User: The target is a polyketide cyclase, possibly just one domain of it.

Target sequence: MLHAFDESATIAGDLDAIWRTVSDVAGWSTWDPHVLESGTDTPFEVGGGGWTISRIVKGRRSYFKLVEVDPGRGYTTESPMPLGKMLIINKYEQAGPGLVKLSRRVEVHGGFAPVYGFFWAKAFQADTRATFEELGREIKLRATRAETSR

Starting minibinder: SFLSEEEKRRAVAILRMSPEEFAAEARRIIESQGIVSPEQAERLVAEDRRFFEENRESMKAILRRHGIPVD

Co-folded model of the target and the binder:
């Protein structure tokens, strides 16, 4: 059984700035409105991982493993779900001078997929649109901090 | 929102699982994935059971409002 959705947006930024921000797992909770808490003890590479607490399921720590990492271009996480798993597939590509296309596909596999699709998928899909907007804002903020710190 | 009739039946079947049945199936799947340590797996199964127990009746109520019969 499978439930899936796709979201995309084009934002101002560059691939290196996006990569530095999205590969900073501990920092996700400071800018991503979907993420209340996040952490990691491993490098951002295949076989590494971390955990999050989402605003949608506040009482549940979701552990993830990095199953695909293409530096500057994208990554995929695999997480346990009740009765199954979730894949979050992230891709970043140049869309023009100073513009990057962000894409996310979320796949829920297993016996829980129909329940997830009915109750939570729309909320996560809406959160993903907000995540893309706030990523654009966070990139600008980090660029300002880097200038001040030099 | 646009679940097939088969998907609706599966959602109802899951919501009818006892907490013990839900936790047992969650444990089997988590253990097969190799993502978390045994200690993390124990915590996650407890969290999944609590999540299911806390949300079951509200999820049933929502299904009833959409005309999907649940007990």

How does the binder sit on the target?

Advisor: All structures and binding effects here are computed, not measured. The binder has three helices. Helix 1 lies against the target's M1, L83, G111 and P114. Helix 2 and the following loop cover the stretch from E78 to G84, along with Y63 and K65. Helix 3 runs from Y63 and R60 to the aromatic patch of F118, F119 and W120.

User: The binder's A26, in helix 2, only grazes the target's L83. Is the prediction a gain, loss or no change from A26D?

Advisor: A large predicted gain, making this the current lead. D26 hydrogen-bonds to the backbone of L83. A short polar side chain probably suits this loop because it can satisfy an exposed backbone group without crowding it.

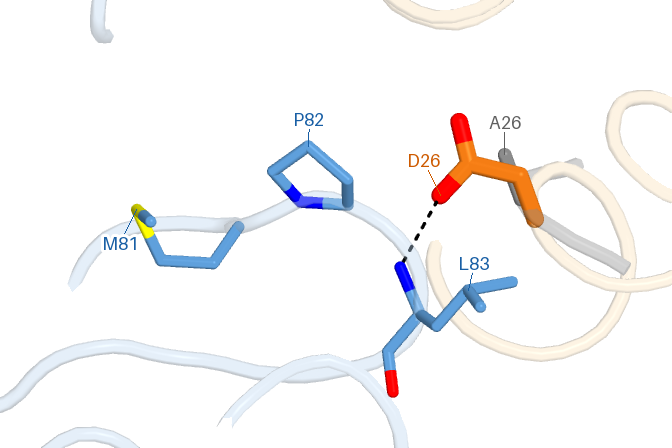
A26D beside the target's M81, P82 and L83, with the old side chain gray, the new one orange and target residues blue. The close-ups each come from a single predicted structure, whose polar contacts are dashed; the description keeps to bonds found in a majority of the models.

User: In helix 3, R43 sits near the target's like-charged R61, and L63 rests on F118 and F119. Would R43T+L63E be expected to help or hurt the interaction?

Advisor: Neither, really, so the lead stays. Neither new residue keeps a stable contact. Relief of repulsion may offset the lost hydrophobic packing, or both may matter little.

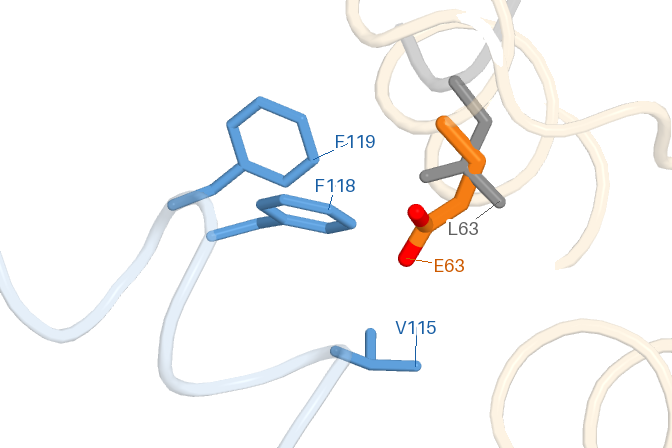
L63E with the target's V115, F118 and F119.

User: F51, in helix 3, touches the target's V57 and W120. I'd welcome your opinion on whether F51W pushes predicted affinity up or down.

Advisor: Neither direction, it seems, and it is not kept. W51 retains W120 and trades V57 for F112, plausibly an even exchange of nonpolar contacts.

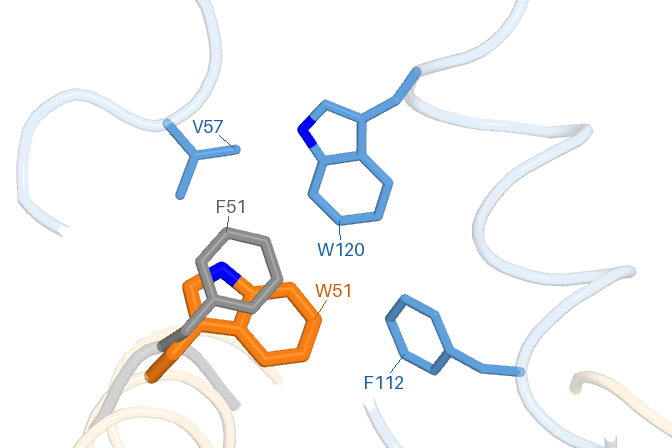
F51W with the target's V57, F112 and W120.

User: The lead's D26 bonds to the backbone of L83. Is D26F expected to increase affinity?

Advisor: No; a large decrease is expected, and it is dropped. The binder cannot be placed reliably, so there are no contacts to read. Phenylalanine cannot make that side-chain hydrogen bond and may be too bulky here.

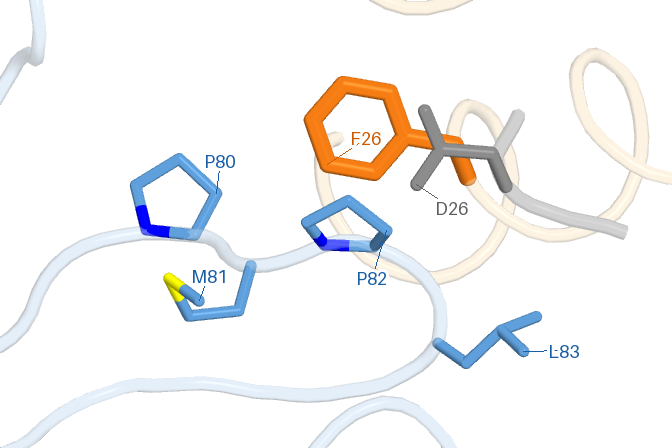
D26F with the target's P80, M81, P82 and L83.

User: L3, in the binder's opening loop, touches P114 and F118. D48, in helix 3, forms a salt bridge with R60 and meets P82. Gain, loss or no change in the model from L3F+D48L?

Advisor: A large predicted loss, so the lead stands. F3 adds contacts with the target's H3 and G117, while L48 keeps P82 but gives up the salt bridge. That missing charge pair is the likelier cause, though this candidate alone cannot prove it.

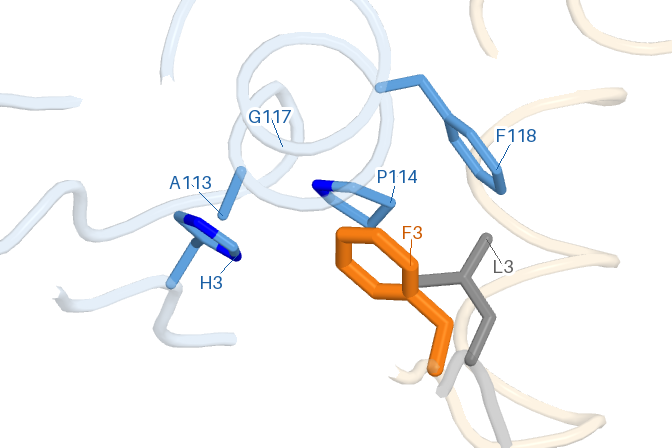
L3F with the target's H3, A113, P114, G117 and F118.

User: Would L3F alone, replacing that leucine against P114 and F118, help or hurt predicted binding?

Advisor: Neither, really, and the lead keeps L3. F3 touches the same residues as leucine. This points to D48L as the source of the previous loss, probably because the target's R60 favors an acidic partner.

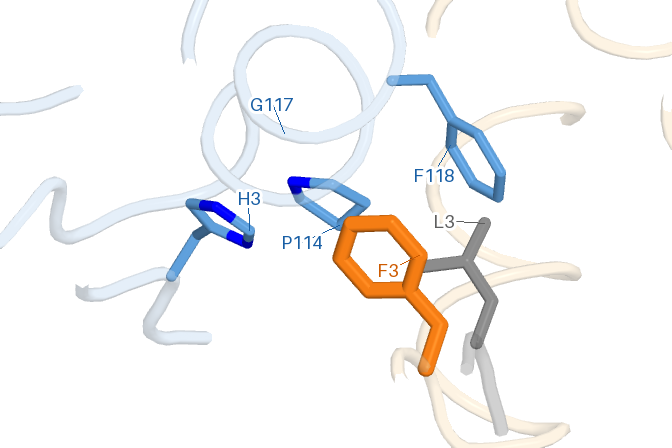
L3F with the target's H3, P114, G117 and F118.

User: L3 meets P114 and F118; Q33, in helix 2, bonds to the backbone of G84; and I35, in the next loop, touches K65, E78, S79 and P80. Does L3M+Q33R+I35V push modelled affinity up or down?

Advisor: Far down, and it is set aside. M3 preserves leucine's contacts, but R33 touches G84 without the hydrogen bond, and V35 has no lasting contact. The binder's V36 and Q40 also leave Y63. The changes at 33 and 35 look responsible, though their shares are unknown.

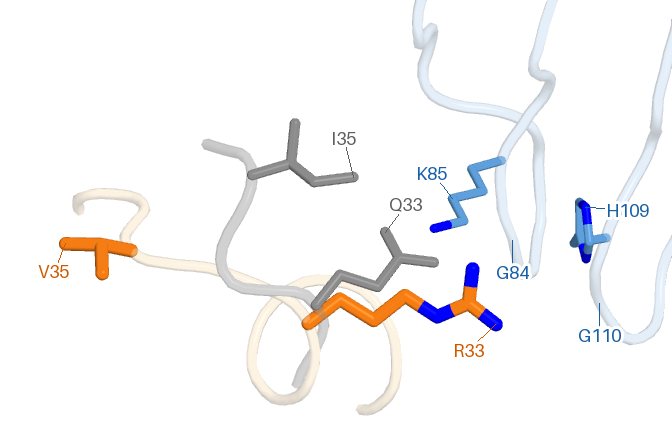
I35V and Q33R, with the old binder laid onto the new pose, near the target's G84, K85, H109 and G110.

User: The binder's first residue, S1, has no regular partner, while Q33 has its bond to G84. Is S1D+Q33Y expected to increase affinity?

Advisor: No; a large decrease is expected, so the lead is unchanged. No trustworthy binding arrangement emerges. I suspect tyrosine cannot reproduce glutamine's backbone bond, but S1D is not ruled out.

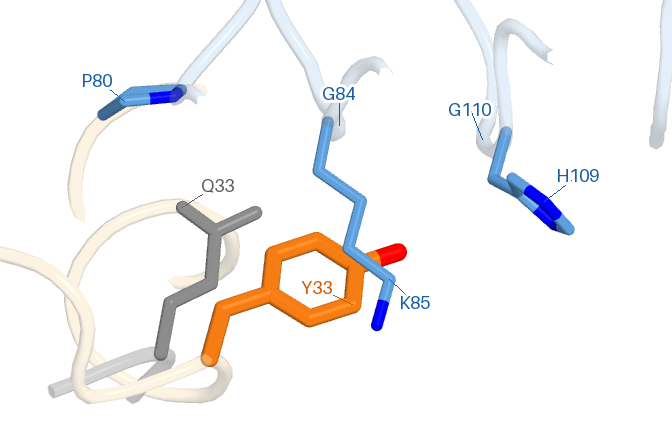
Q33Y with the target's P80, G84, K85, H109 and G110.

User: E6, in helix 1, touches the target's M1; I35 spans K65 and E78 to P80; and L63 covers F118 and F119. Predicted gain, loss or no change from E6L+I35V+L63E?

Advisor: A large predicted loss, and none is carried forward. L6 leaves M1, V35 keeps only K65, and E63 keeps only F119. L63E was tolerated alongside R43T, whereas both candidates with I35V fall sharply. Valine may be too short for this strand surface, although it is never tested alone.

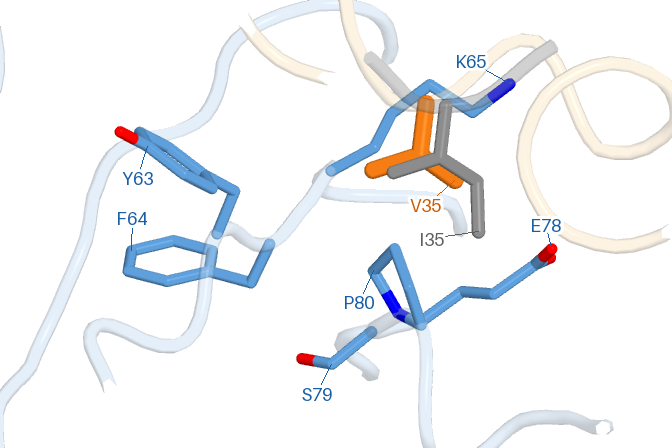
I35V with the target's Y63, F64, K65, E78, S79 and P80.

User: E7, in helix 1, touches M1 and P114, and F51 meets V57 and W120. Would E7G+F51K help or hurt in the model?

Advisor: Hurt; predicted binding is weaker and the lead stays. G7 hardly reaches P114, and K51 replaces aromatic packing with a positive charge near the target's R60. Repulsion could explain the loss, as could glycine loosening the helix.

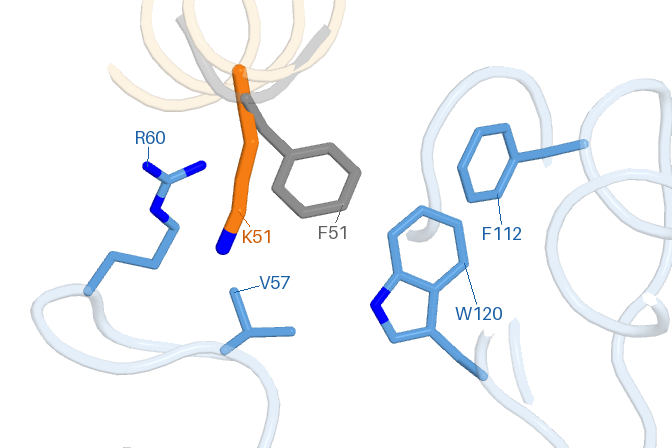
F51K with the target's V57, R60, F112 and W120.

User: L44, in helix 3, lies against Y63 and P80. What is your opinion on whether L44A moves predicted affinity up or down?

Advisor: Up, and this becomes the current lead. A44 only brushes Y63, but other contacts appear: the binder's F22 with P82, I30 with P80, and F51 with R60. Some are lost too, including I35 with K65. Removing bulk may let the neighboring helices settle more comfortably.

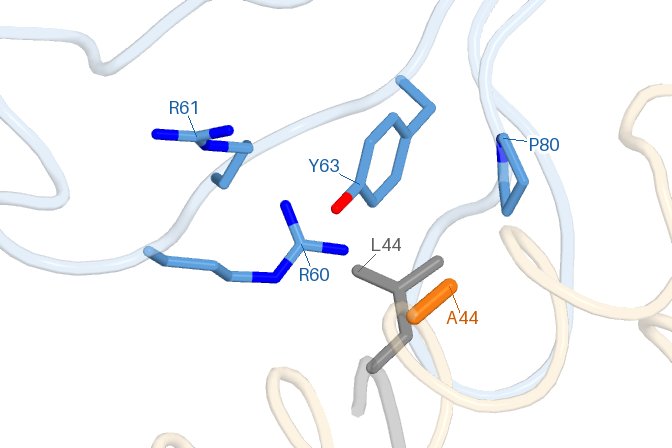
L44A with the target's R60, R61, Y63 and P80.

User: In this lead, L3 touches P114, R10 in helix 1 has no consistent partner, and L63 meets F118 and F119. Is L3E+R10H+L63K expected to increase affinity?

Advisor: No; a decrease is expected, and it is dropped. H10 reaches M1 and G111, but E3 and K63 both lose hold of the target. Swapping both leucines for charged residues beside a hydrophobic patch probably costs more than histidine adds.

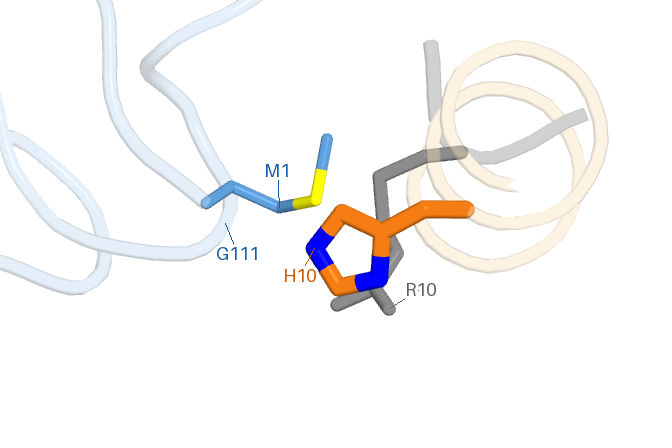
R10H with the target's M1 and G111.

User: D26 still bonds to the backbone of L83. Gain, loss or no change predicted from D26M?

Advisor: A large predicted loss, with no dependable placement of the binder, so D26 stays. Flexible methionine fares like phenylalanine. Since the starting alanine did allow a defined interface, excess bulk probably matters as well as the missing bond.

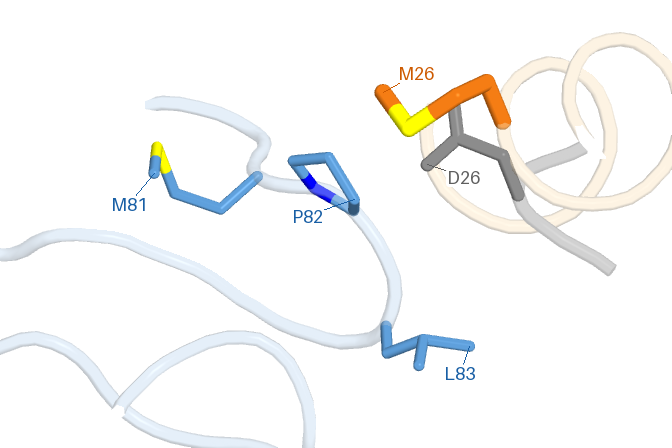
D26M with the target's M81, P82 and L83.

User: I14, in helix 1, touches L83, G111 and F112. F51 now meets V57, R60, P82, F112 and W120. Would I14V+F51W help or hurt the modelled interaction?

Advisor: Neither, really, and the lead is retained. V14 touches L83 and V115, while W51 touches F112 and W120. The binder's E47 also gains a salt bridge with R60. Both positions remain hydrophobic, which may explain the tolerance.

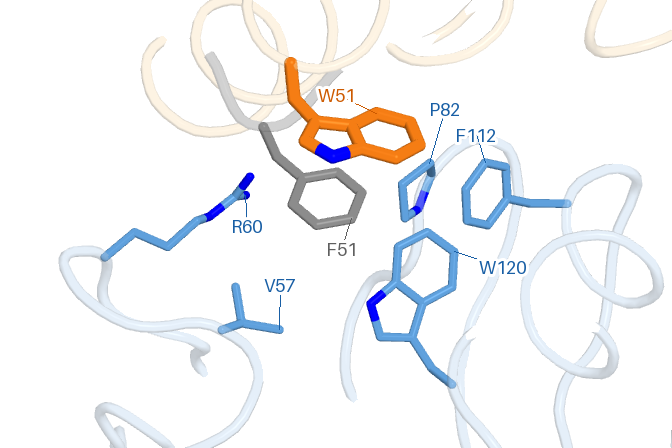
F51W with the target's V57, R60, P82, F112 and W120.

User: I14 has those same contacts, and I29, in helix 2, leans on L83. Does I14V+I29T push predicted affinity up or down?

Advisor: Up, and both substitutions enter the current lead. V14 meets L83, F112 and V115, and T29 keeps L83. The binder's A11 now reaches P114, and F22 reaches F112. Smaller side chains may allow a closer fit around L83, but neither substitution can be credited separately.

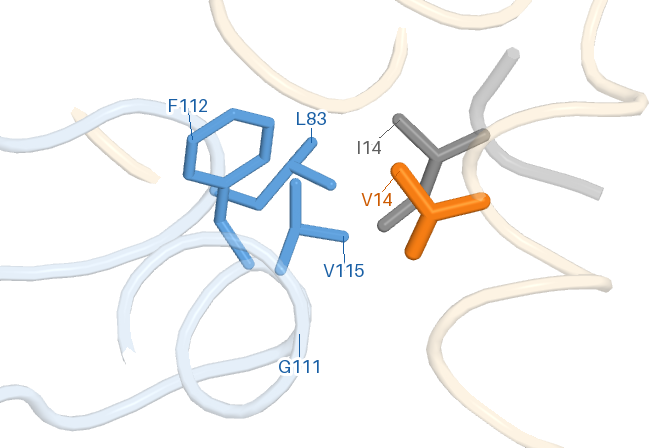
I14V with the target's L83, G111, F112 and V115.

User: In helix 2, E25 touches L83 and I30 touches P80. In helix 3, I62 meets F119. Is E25R+I30L+I62T expected to increase affinity?

Advisor: Yes, an increase is expected, and this is now the current lead. L30 and T62 keep the same partners, while R25 makes only glancing contact with L83. Elsewhere, E47 pairs with the target's R60 and R43 is no longer close to R61. Better charge pairing may contribute, but the contacts do not show which substitution is responsible.

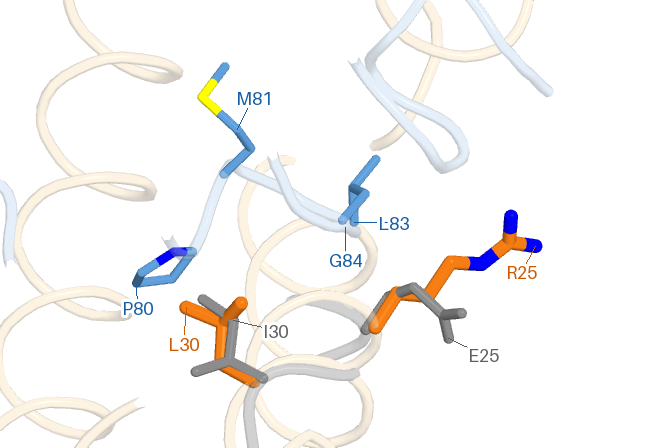
I30L and E25R with the target's P80, M81, L83 and G84.

User: V14 touches L83, F112 and V115, and D26 holds the backbone of L83. Predicted gain, loss or no change from V14I+D26N?

Advisor: Essentially no predicted change, so the lead stands. I14 adds G111, and N26 keeps the backbone bond while touching P82 and L83. This suggests position 26 needs compact hydrogen bonding more than a negative charge.

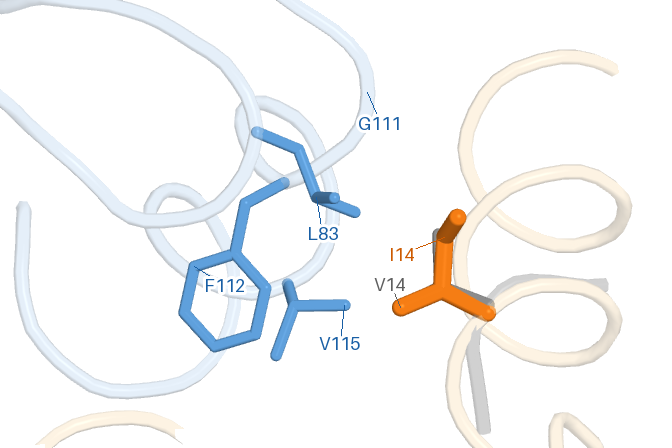
V14I with the target's L83, G111, F112 and V115.

User: Which design comes out best, and what does this target want?

Advisor: The best carries I14V+E25R+A26D+I29T+I30L+L44A+I62T. It has a confidently modelled interface and is predicted to bind far better than the start.

Final sequence: SFLSEEEKRRAVAVLRMSPEEFAARDRRTLESQGIVSPEQAERAVAEDRRFFEENRESMKATLRRHGIPVD

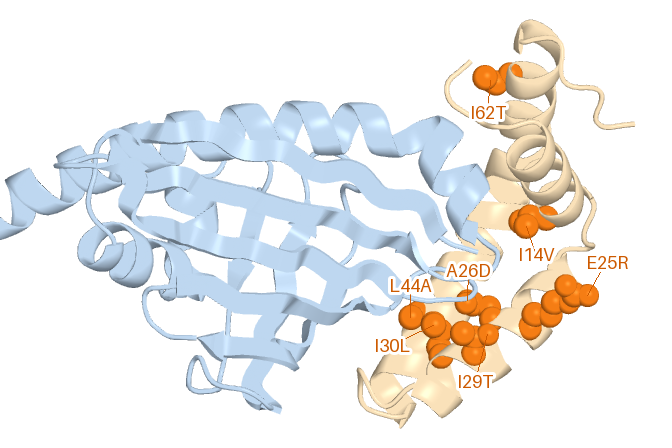
The whole final complex, with the target pale blue, the binder pale orange and side chains that differ from the start as orange spheres.

The predictions favor polar anchors on the target's loops. Binder position 26 prefers a short hydrogen-bonding side chain, aspartate or apparently asparagine, against the backbone of L83. D48 supplies an acidic partner for R60, joined by E47. Q33 against the backbone of G84 and I35 across E78 to P80 also seem worth keeping, though that evidence comes from combined substitutions.

Around these anchors, the predictions favor nonpolar contacts of suitable size: valine or isoleucine at 14 against L83 and F112, phenylalanine or tryptophan at 51 against W120, and leucine or phenylalanine at 3 against F118. M59, L63 and H66 also cover the aromatic patch, although L63 can be replaced in at least one combination. Position 44 does better with alanine than leucine.

They argue most clearly against bulky hydrophobic residues at 26 and losing the acid at 48. More tentatively, avoid arginine or tyrosine at 33, valine at 35, lysine at 51, and charging positions 3 and 63 together.